A methionine on a strand, the second of a back-to-back pair, marks this site on a PDZ domain-containing protein from Brevundimonas. Nonpolar side chains surround it, and several arginines lie to one side. The binder is a helical miniprotein of 94 residues. All structures and binding effects here come from computation rather than experiment.

Target: MADERIWFAPLPSVSEPFPRDRLGLAMMPGDRRLEVVHVAANSPALAAGFVVGDQIVKVGGEAVTDETKSRLQRTGRGTVGTVVKLETASGAVRSVELADYF

Starting binder: SALEELKEFAREKFEEIERRIGKKPTREELDELADEIQDELMDFAGQFENPSNAFKRVYVAMKLSISQLVKLVDLSAEEKRKGARELRDKVLNQ

Structure prediction before any mutation:
């Protein structure tokens, strides 16, 4: 089950953990929301049930706005074990524990 | 078109990446560059309504490729250039 795509494989000689994300969501900006456009394989986000098309309106109880989008899309950069809370436009709230998944 | 504008944005950013790699940035400097580009990408993409699936594929590829940049920092100059160009081509050929 190794990921053979060179694009996302670890490069040789790196001594520190990669990648910088521990959640597994790529999110695109929308009107007062972040749209999930990719869910990484084996990620905490996949295990929590996120799917492409989900619309994130709050992160950690903080609303997504034009002023907060860039900071909030980085919510997956916490240390292993940090719990992040995401609320979708449907009203569903999911708490996700960050973990290395590469 | 929006897709062509995104591809031009990506090309410009990879040109900047190659210039910065050539100046032998520290790991921390390259992490900061990656963050700046991710923020610029977010702001850029926010200008478009109803992006196409092709736009989204390039956006995802760009976002993920920038996250891999720090892996290049300790490579030889030839390997750095090859790595950066492979990432660029992956983004542009989505």
């Amino acid at each position: 089950m190794a990921d053979e795509r060179i694009w996302f494989a670890p490069l040789p000689s790196v001594s520190e953990p990669f990648p910088r994300d521990r959640l597994g969501l790529a999110m695109m900006p929308g009107d007062r929301r972040l749209e999930v456009v990719h869910v990484a394989a084996n990620s905490p986000a996949l295990a929590a049930g996120f799917v492409v098309g989900d619309q994130i309106v709050k992160v950690g109880g903080e609303a997504v706005t034009d002023e907060t989008k860039s900071r909030l899309q980085r919510t997956g950069r916490g240390t292993v074990g940090t719990v992040v809370k995401l609320e979708t436009a449907s009203g569903a709230v999911r708490s996700v524990e960050l973990a290395d998944y590469f | 078109s929006a897709l062509e504008e995104l591809k031009e944005f990506a090309r410009e950013k990879f040109e900047e990446i190659e210039r910065r790699i050539g100046k032998k940035p520290t790991r921390e400097e390259l992490d900061e560059l990656a963050d700046e580009i991710q923020d610029e990408l977010m702001d850029f993409a926010g200008q478009f309504e109803n992006p196409s699936n092709a736009f989204k594929r390039v956006y995802v590829a760009m976002k993920l490729s920038i996250s891999q940049l720090v892996k290049l920092v300790d490579l030889s100059a030839e390997e750095k250039r090859k790595g950066a160009r492979e990432l660029r081509d992956k983004v542009l050929n989505q």

Each trial mutates the baseline, meaning the best binder so far. Mutated residues always belong to the binder, and the residues they touch belong to the target.

## Trial 1: position 59

The first mutation is Tyr59 to Ala, on helix 3. The tyrosine hydrogen-bonds to the backbone of the target's Met27 and rests against Met27, Met28, Pro29 and Val37. The change is predicted to be very harmful, and the baseline stands. No reliable binding arrangement emerges, probably because a methyl group replaces neither the ring's surface nor its hydrogen bond.

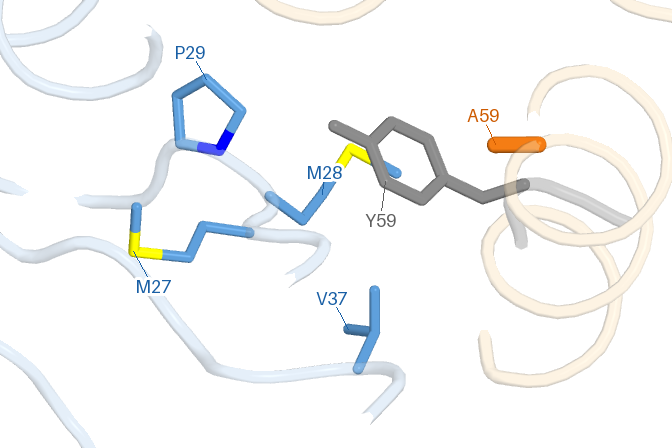
Tyr59 to Ala near Met27, Met28, Pro29 and Val37, with the old side chain gray, the new one orange and target residues blue. The close-ups each come from a single predicted structure, whose polar contacts are dashed; the text goes by what most predictions agree on, which may be fewer bonds.

## Trial 2: position 42

Met42 on helix 2 touches Pro29, Leu34, Lys69 and Gln73. Mutating Met42 to Phe is predicted to stabilize the complex, so it enters the baseline. The ring keeps those partners and adds Met27, Met28 and Ser70, suggesting that a broad, rigid side chain fills this space better. As the binder shifts, the hydrogen bond to the target's Gln73 passes from binder Lys63 to Asp39.

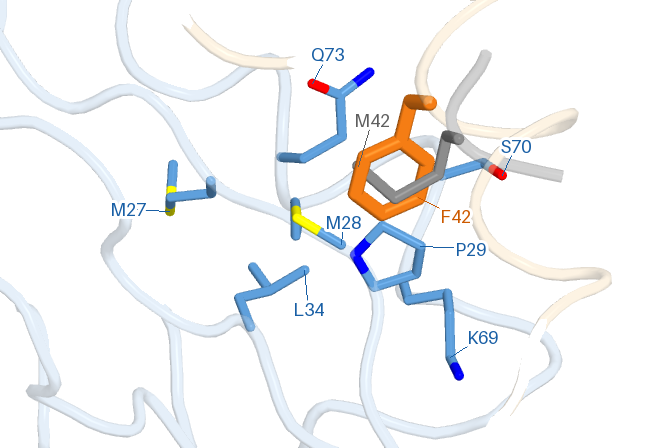
Met42 to Phe among Met27, Met28, Pro29, Leu34, Lys69, Ser70 and Gln73.

## Trial 3: position 68

Next is Gln68 to Lys, at a helix 3 position with no consistent target contact. This is predicted to be helpful and is carried forward. The lysine has no consistent partner either, so the contacts leave the gain unexplained.

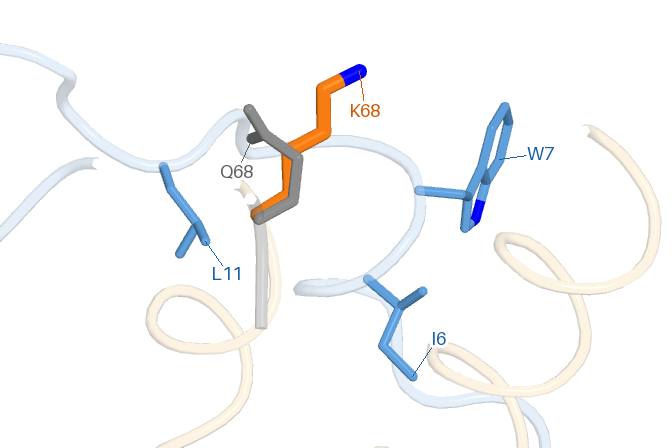
Gln68 to Lys, shown with the target's Ile6, Trp7 and Leu11.

## Trial 4: position 59

Tyr59 to Leu replaces the ring that lies against Met27, Met28 and Val37 and bonds to the Met27 backbone. It is predicted to destabilize the complex and is dropped. The binder shifts, and leucine reaches only Met28. Hydrophobicity alone seems insufficient: like alanine, leucine lacks tyrosine's reach and hydroxyl.

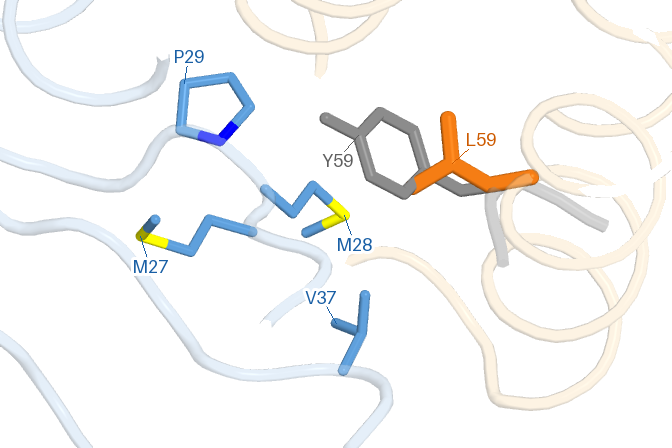
Tyr59 to Leu beside Met27, Met28, Pro29 and Val37.

## Trial 5: position 42

Phe42 to Met restores the original residue where the ring spans Met27, Met28, Pro29, Leu34, Lys69, Ser70 and Gln73. The prediction is strong destabilization, so Phe42 stays. Methionine now touches only Gln73, and binder Asp39 loses its hydrogen bond to that residue. A slim, flexible chain apparently seats helix 2 less securely.

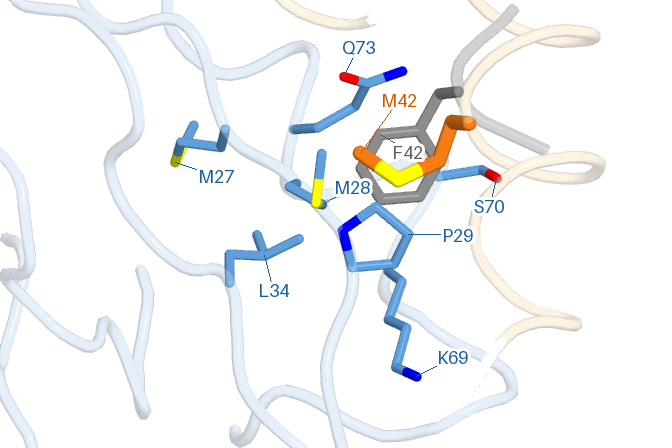
Phe42 to Met, with Met27, Met28, Pro29, Leu34, Lys69, Ser70 and Gln73.

## Trial 6: position 63

On helix 3, Lys63 only grazes Ala26, Met27 and Gln73. Mutating Lys63 to Val is predicted to be harmless but brings no gain, leaving the baseline unchanged. Valine just brushes Ala26, and such light contacts probably contribute little either way.

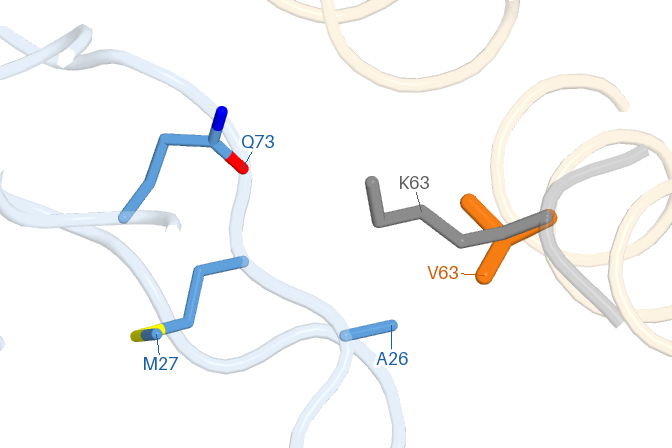
Lys63 to Val near Ala26, Met27 and Gln73.

## Trial 7: positions 18, 67 and 71

This trial combines Glu18 to Asp, Ser67 to Asp and Lys71 to Asn. Glu18 on helix 1 has no regular partner, while on helix 3 Ser67 touches Pro19 and Lys71 touches Leu11. The set is predicted to be neutral and is not kept.

Asp18 remains unengaged, Asn71 meets Pro17, and Asp67 forms a salt bridge with Arg20. That target arginine also gains contacts from binder Asp31, Ala34 and Gln38. The new interactions may be offset by costs elsewhere, but the mutations cannot be judged separately.

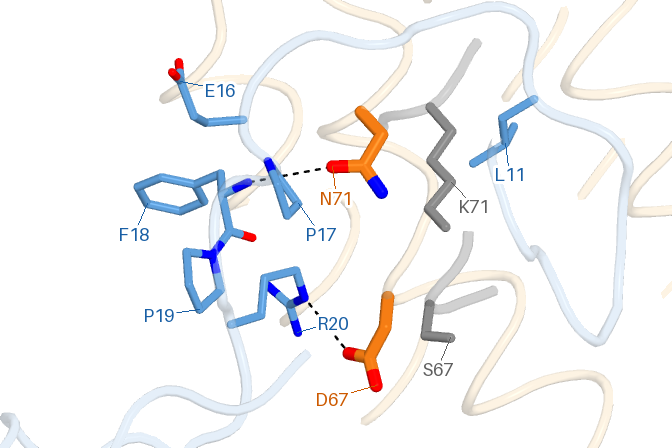
Lys71 to Asn and Ser67 to Asp, with Leu11 and the stretch from Glu16 to Arg20.

## Trial 8: position 55

Phe55 to Ile alters a helix 3 residue resting on Met28. The swap is predicted to be harmless, though the baseline stays. Isoleucine hardly reaches Met28, but the binder shifts to bring its Lys56 against the target's Val37 and its Val70 against Phe18, which may compensate.

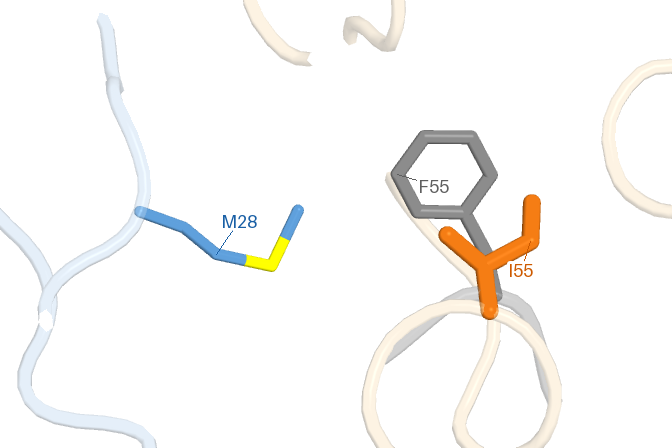
Phe55 to Ile next to Met28.

## Trial 9: position 31

Asp31 on helix 2 lies against Arg20. With Asp31 to Asn, predicted stability is essentially unchanged, and the mutation is left behind. Asparagine touches both Pro19 and Arg20, so the charge seems dispensable here. Elsewhere, a new salt bridge from binder Arg27 to target Glu16 may be balanced by binder Lys63 approaching the like-charged Arg77.

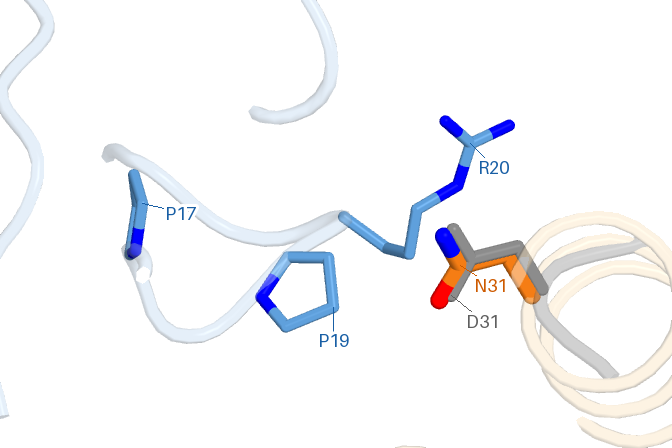
Asp31 to Asn near Pro17, Pro19 and Arg20.

## Trial 10: position 42

Phe42 to Leu changes the ring that links the target's Met27 to Pro29 stretch with the helix bearing Lys69 and Gln73. This is predicted to be severely harmful and is rejected. Leucine retains only Pro29, Lys69 and Gln73, and binder Asp39 again loses its bond to Gln73. As with methionine, a smaller aliphatic group seems unable to cover the patch.

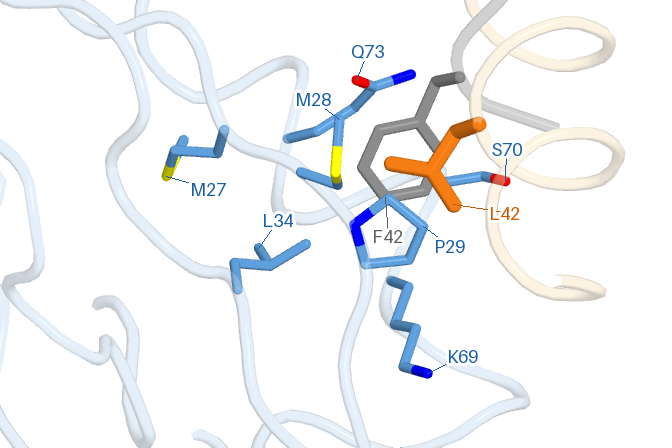
Phe42 to Leu amid Met27, Met28, Pro29, Leu34, Lys69, Ser70 and Gln73.

## Trial 11: position 79

Glu79 to Asp shortens a helix 4 side chain that has no lasting target contact. No real effect is predicted, and the baseline holds. The binder moves, but aspartate also finds no partner, which fits a conservative change outside the interface.

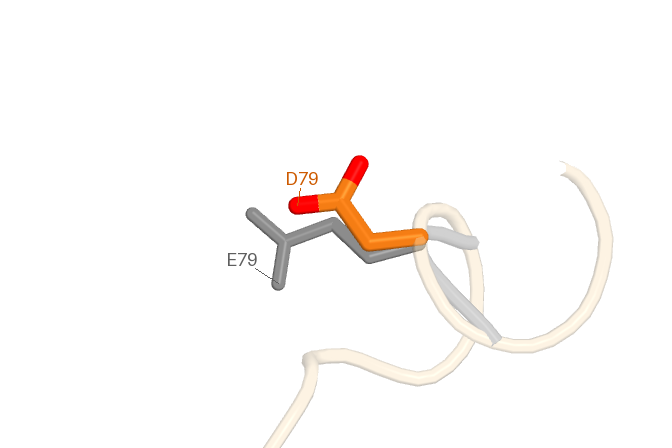
Glu79 to Asp, with the old binder overlaid on the new pose and no target residue near enough to draw.

## Trial 12: positions 4, 24 and 70

Here the mutations are Glu4 to Asp on helix 1, Lys24 to Leu in a loop and Val70 to Pro on helix 3. None of the old residues consistently touches the target. Together they are predicted to be harmless, without displacing the baseline. The replacements make no lasting contacts either, which may explain the tolerance, although proline generally strains a helix.

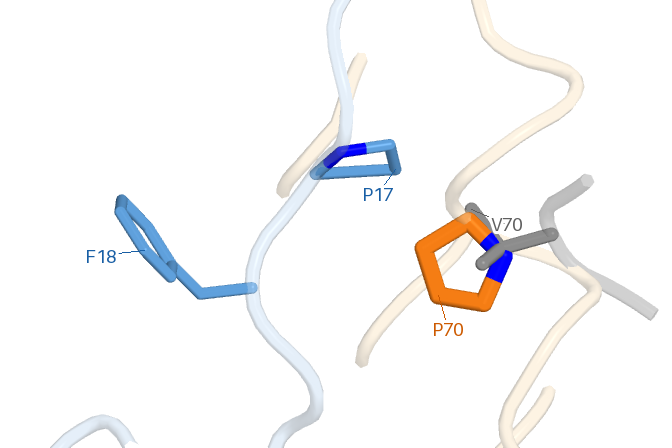
Val70 to Pro, shown with Pro17 and Phe18.

## Trial 13: positions 42, 55 and 67

Phe42 to Leu comes with Phe55 to Tyr and Ser67 to Val. Beforehand, Phe42 covers the patch around Pro29 and Leu34, Phe55 touches Met28, and Ser67 touches Pro19. The trio is predicted to destabilize the complex greatly and is discarded.

Leu42 holds only Pro29 and Lys69, Tyr55 stays on Met28, and Val67 meets Phe18 and Arg20. Binder Asp39 loses salt bridges to the target's Arg74 and Arg77. Leu42 is the likeliest cause, given its predicted harm alone in trial 10.

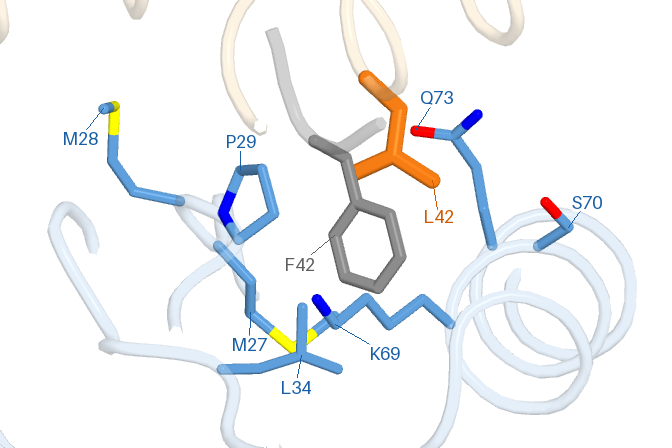
Phe42 to Leu, with Met27, Met28, Pro29, Leu34, Lys69, Ser70 and Gln73.

## Trial 14: positions 35, 42 and 56

This set is Asp35 to Asn, Phe42 to Asn and Lys56 to Leu. Asp35 on helix 2 pairs with Arg20 and touches Arg77, Phe42 fills its usual patch, and Lys56 on helix 3 touches Met28 and pairs with Glu35. The combination is predicted to be highly harmful, so none is kept.

Asn35 hydrogen-bonds to Arg77 and the Pro19 backbone, Asn42 reaches only Gln73, and Leu56 skims Met28 and Val37 with no salt bridge. Losing the ring fits the earlier results, but the other mutations may contribute.

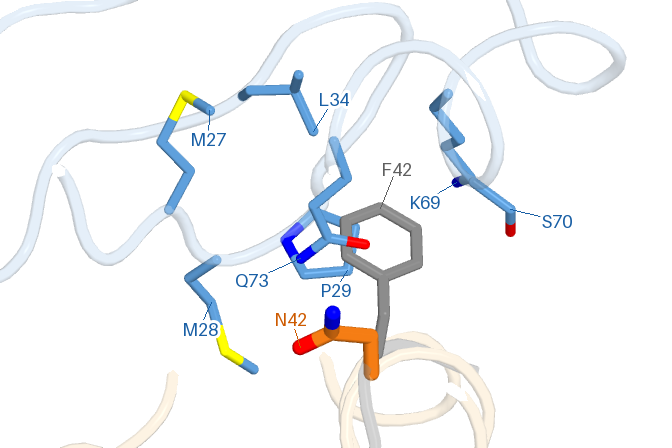
Phe42 to Asn among Met27, Met28, Pro29, Leu34, Lys69, Ser70 and Gln73.

## Trial 15: position 71

Lys71 to Asp reverses the charge of a residue touching Leu11. It is predicted to be neither helpful nor harmful, and the baseline remains. Aspartate has no regular partner, suggesting that the Leu11 contact matters little.

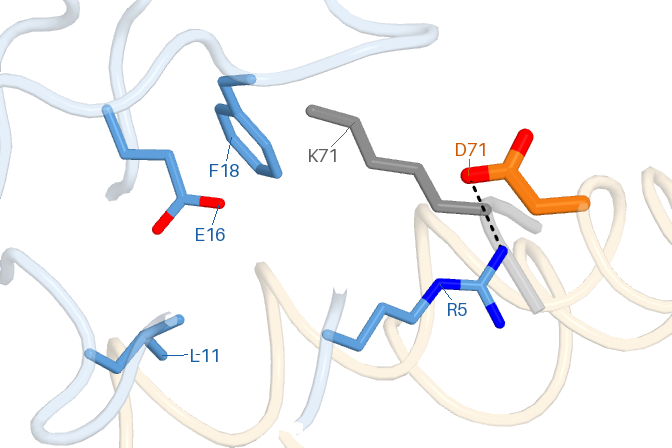
Lys71 to Asp, shown with Arg5, Leu11, Glu16 and Phe18.

## Trial 16: position 67

Ser67 to Tyr enlarges the small residue lying against Pro19. Destabilization is predicted, and serine stays. Tyrosine contacts Phe18 and Phe102 instead as the binder shifts. Accommodating its bulk may cost more than the aromatic contacts return.

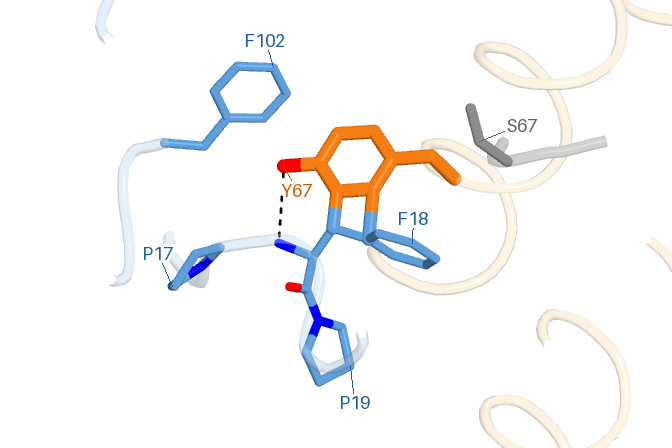
Ser67 to Tyr near Pro17, Phe18, Pro19 and Phe102.

## Trial 17: positions 35, 43 and 67

Asp35 to Asn is joined by Asp43 to Glu and Ser67 to Asp. In the baseline, Asp35 pairs with Arg20 and touches Arg77, Asp43 on helix 2 hydrogen-bonds to Ser70, and Ser67 touches Pro19. These mutations are predicted to be helpful together, and all enter the baseline.

Asn35 hydrogen-bonds to Arg20 and Arg77, while Glu43 only grazes Ser70. Asp67 lies against Phe18 and forms a salt bridge with Arg20, which also gains contacts from binder Asp31, Ala34 and Gln38. This network plausibly outweighs the lost contacts, including binder Asp39 with Gln73 and Phe42 with Met27. No single mutation can take the credit, especially as a similar network brought no gain in trial 7.

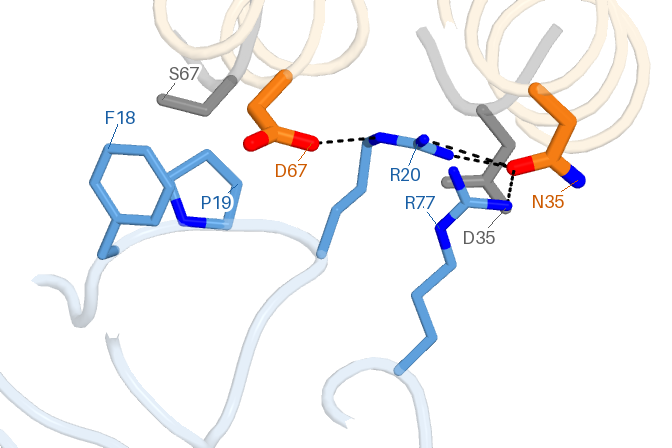
Ser67 to Asp and Asp35 to Asn, with Phe18, Pro19, Arg20 and Arg77.

## What the target wants

The best design carries Asn35, Phe42, Glu43, Asp67 and Lys68. It is predicted to form a much more stable complex than the starting binder, with a confidently modelled interface.

Final binder: SALEELKEFAREKFEEIERRIGKKPTREELDELANEIQDELFEFAGQFENPSNAFKRVYVAMKLSIDKLVKLVDLSAEEKRKGARELRDKVLNQ

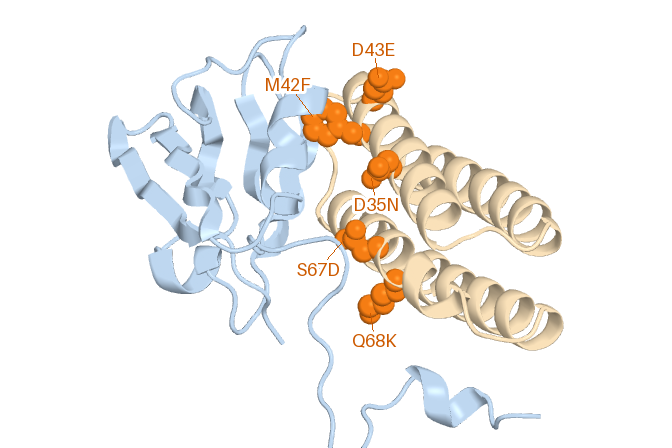
The final complex, with the target pale blue, the binder pale orange and side chains differing from the start as orange spheres.

The predictions favor two aromatic anchors on the binder. Phe42 spans the target's Met28, Pro29, Leu34 and the helix around Gln73. Tyr59 covers Met27, Met28 and Val37 while hydrogen-bonding to the Met27 backbone.

Around the target's arginines, they favor a mix of acids and amides. Binder Asp31 and Asp67 pair with Arg20, Asp39 pairs with Arg74, and Asn35 and Gln38 bond to both Arg20 and Arg77, though their individual contributions remain uncertain. Binder Lys68 is also favored, for reasons the contacts do not reveal.

Binder positions 31, 55, 63, 71 and 79 tolerate the substitutions tried. The changes to avoid, by these predictions, are smaller nonaromatic residues at 42 or 59 and a bulky tyrosine at 67.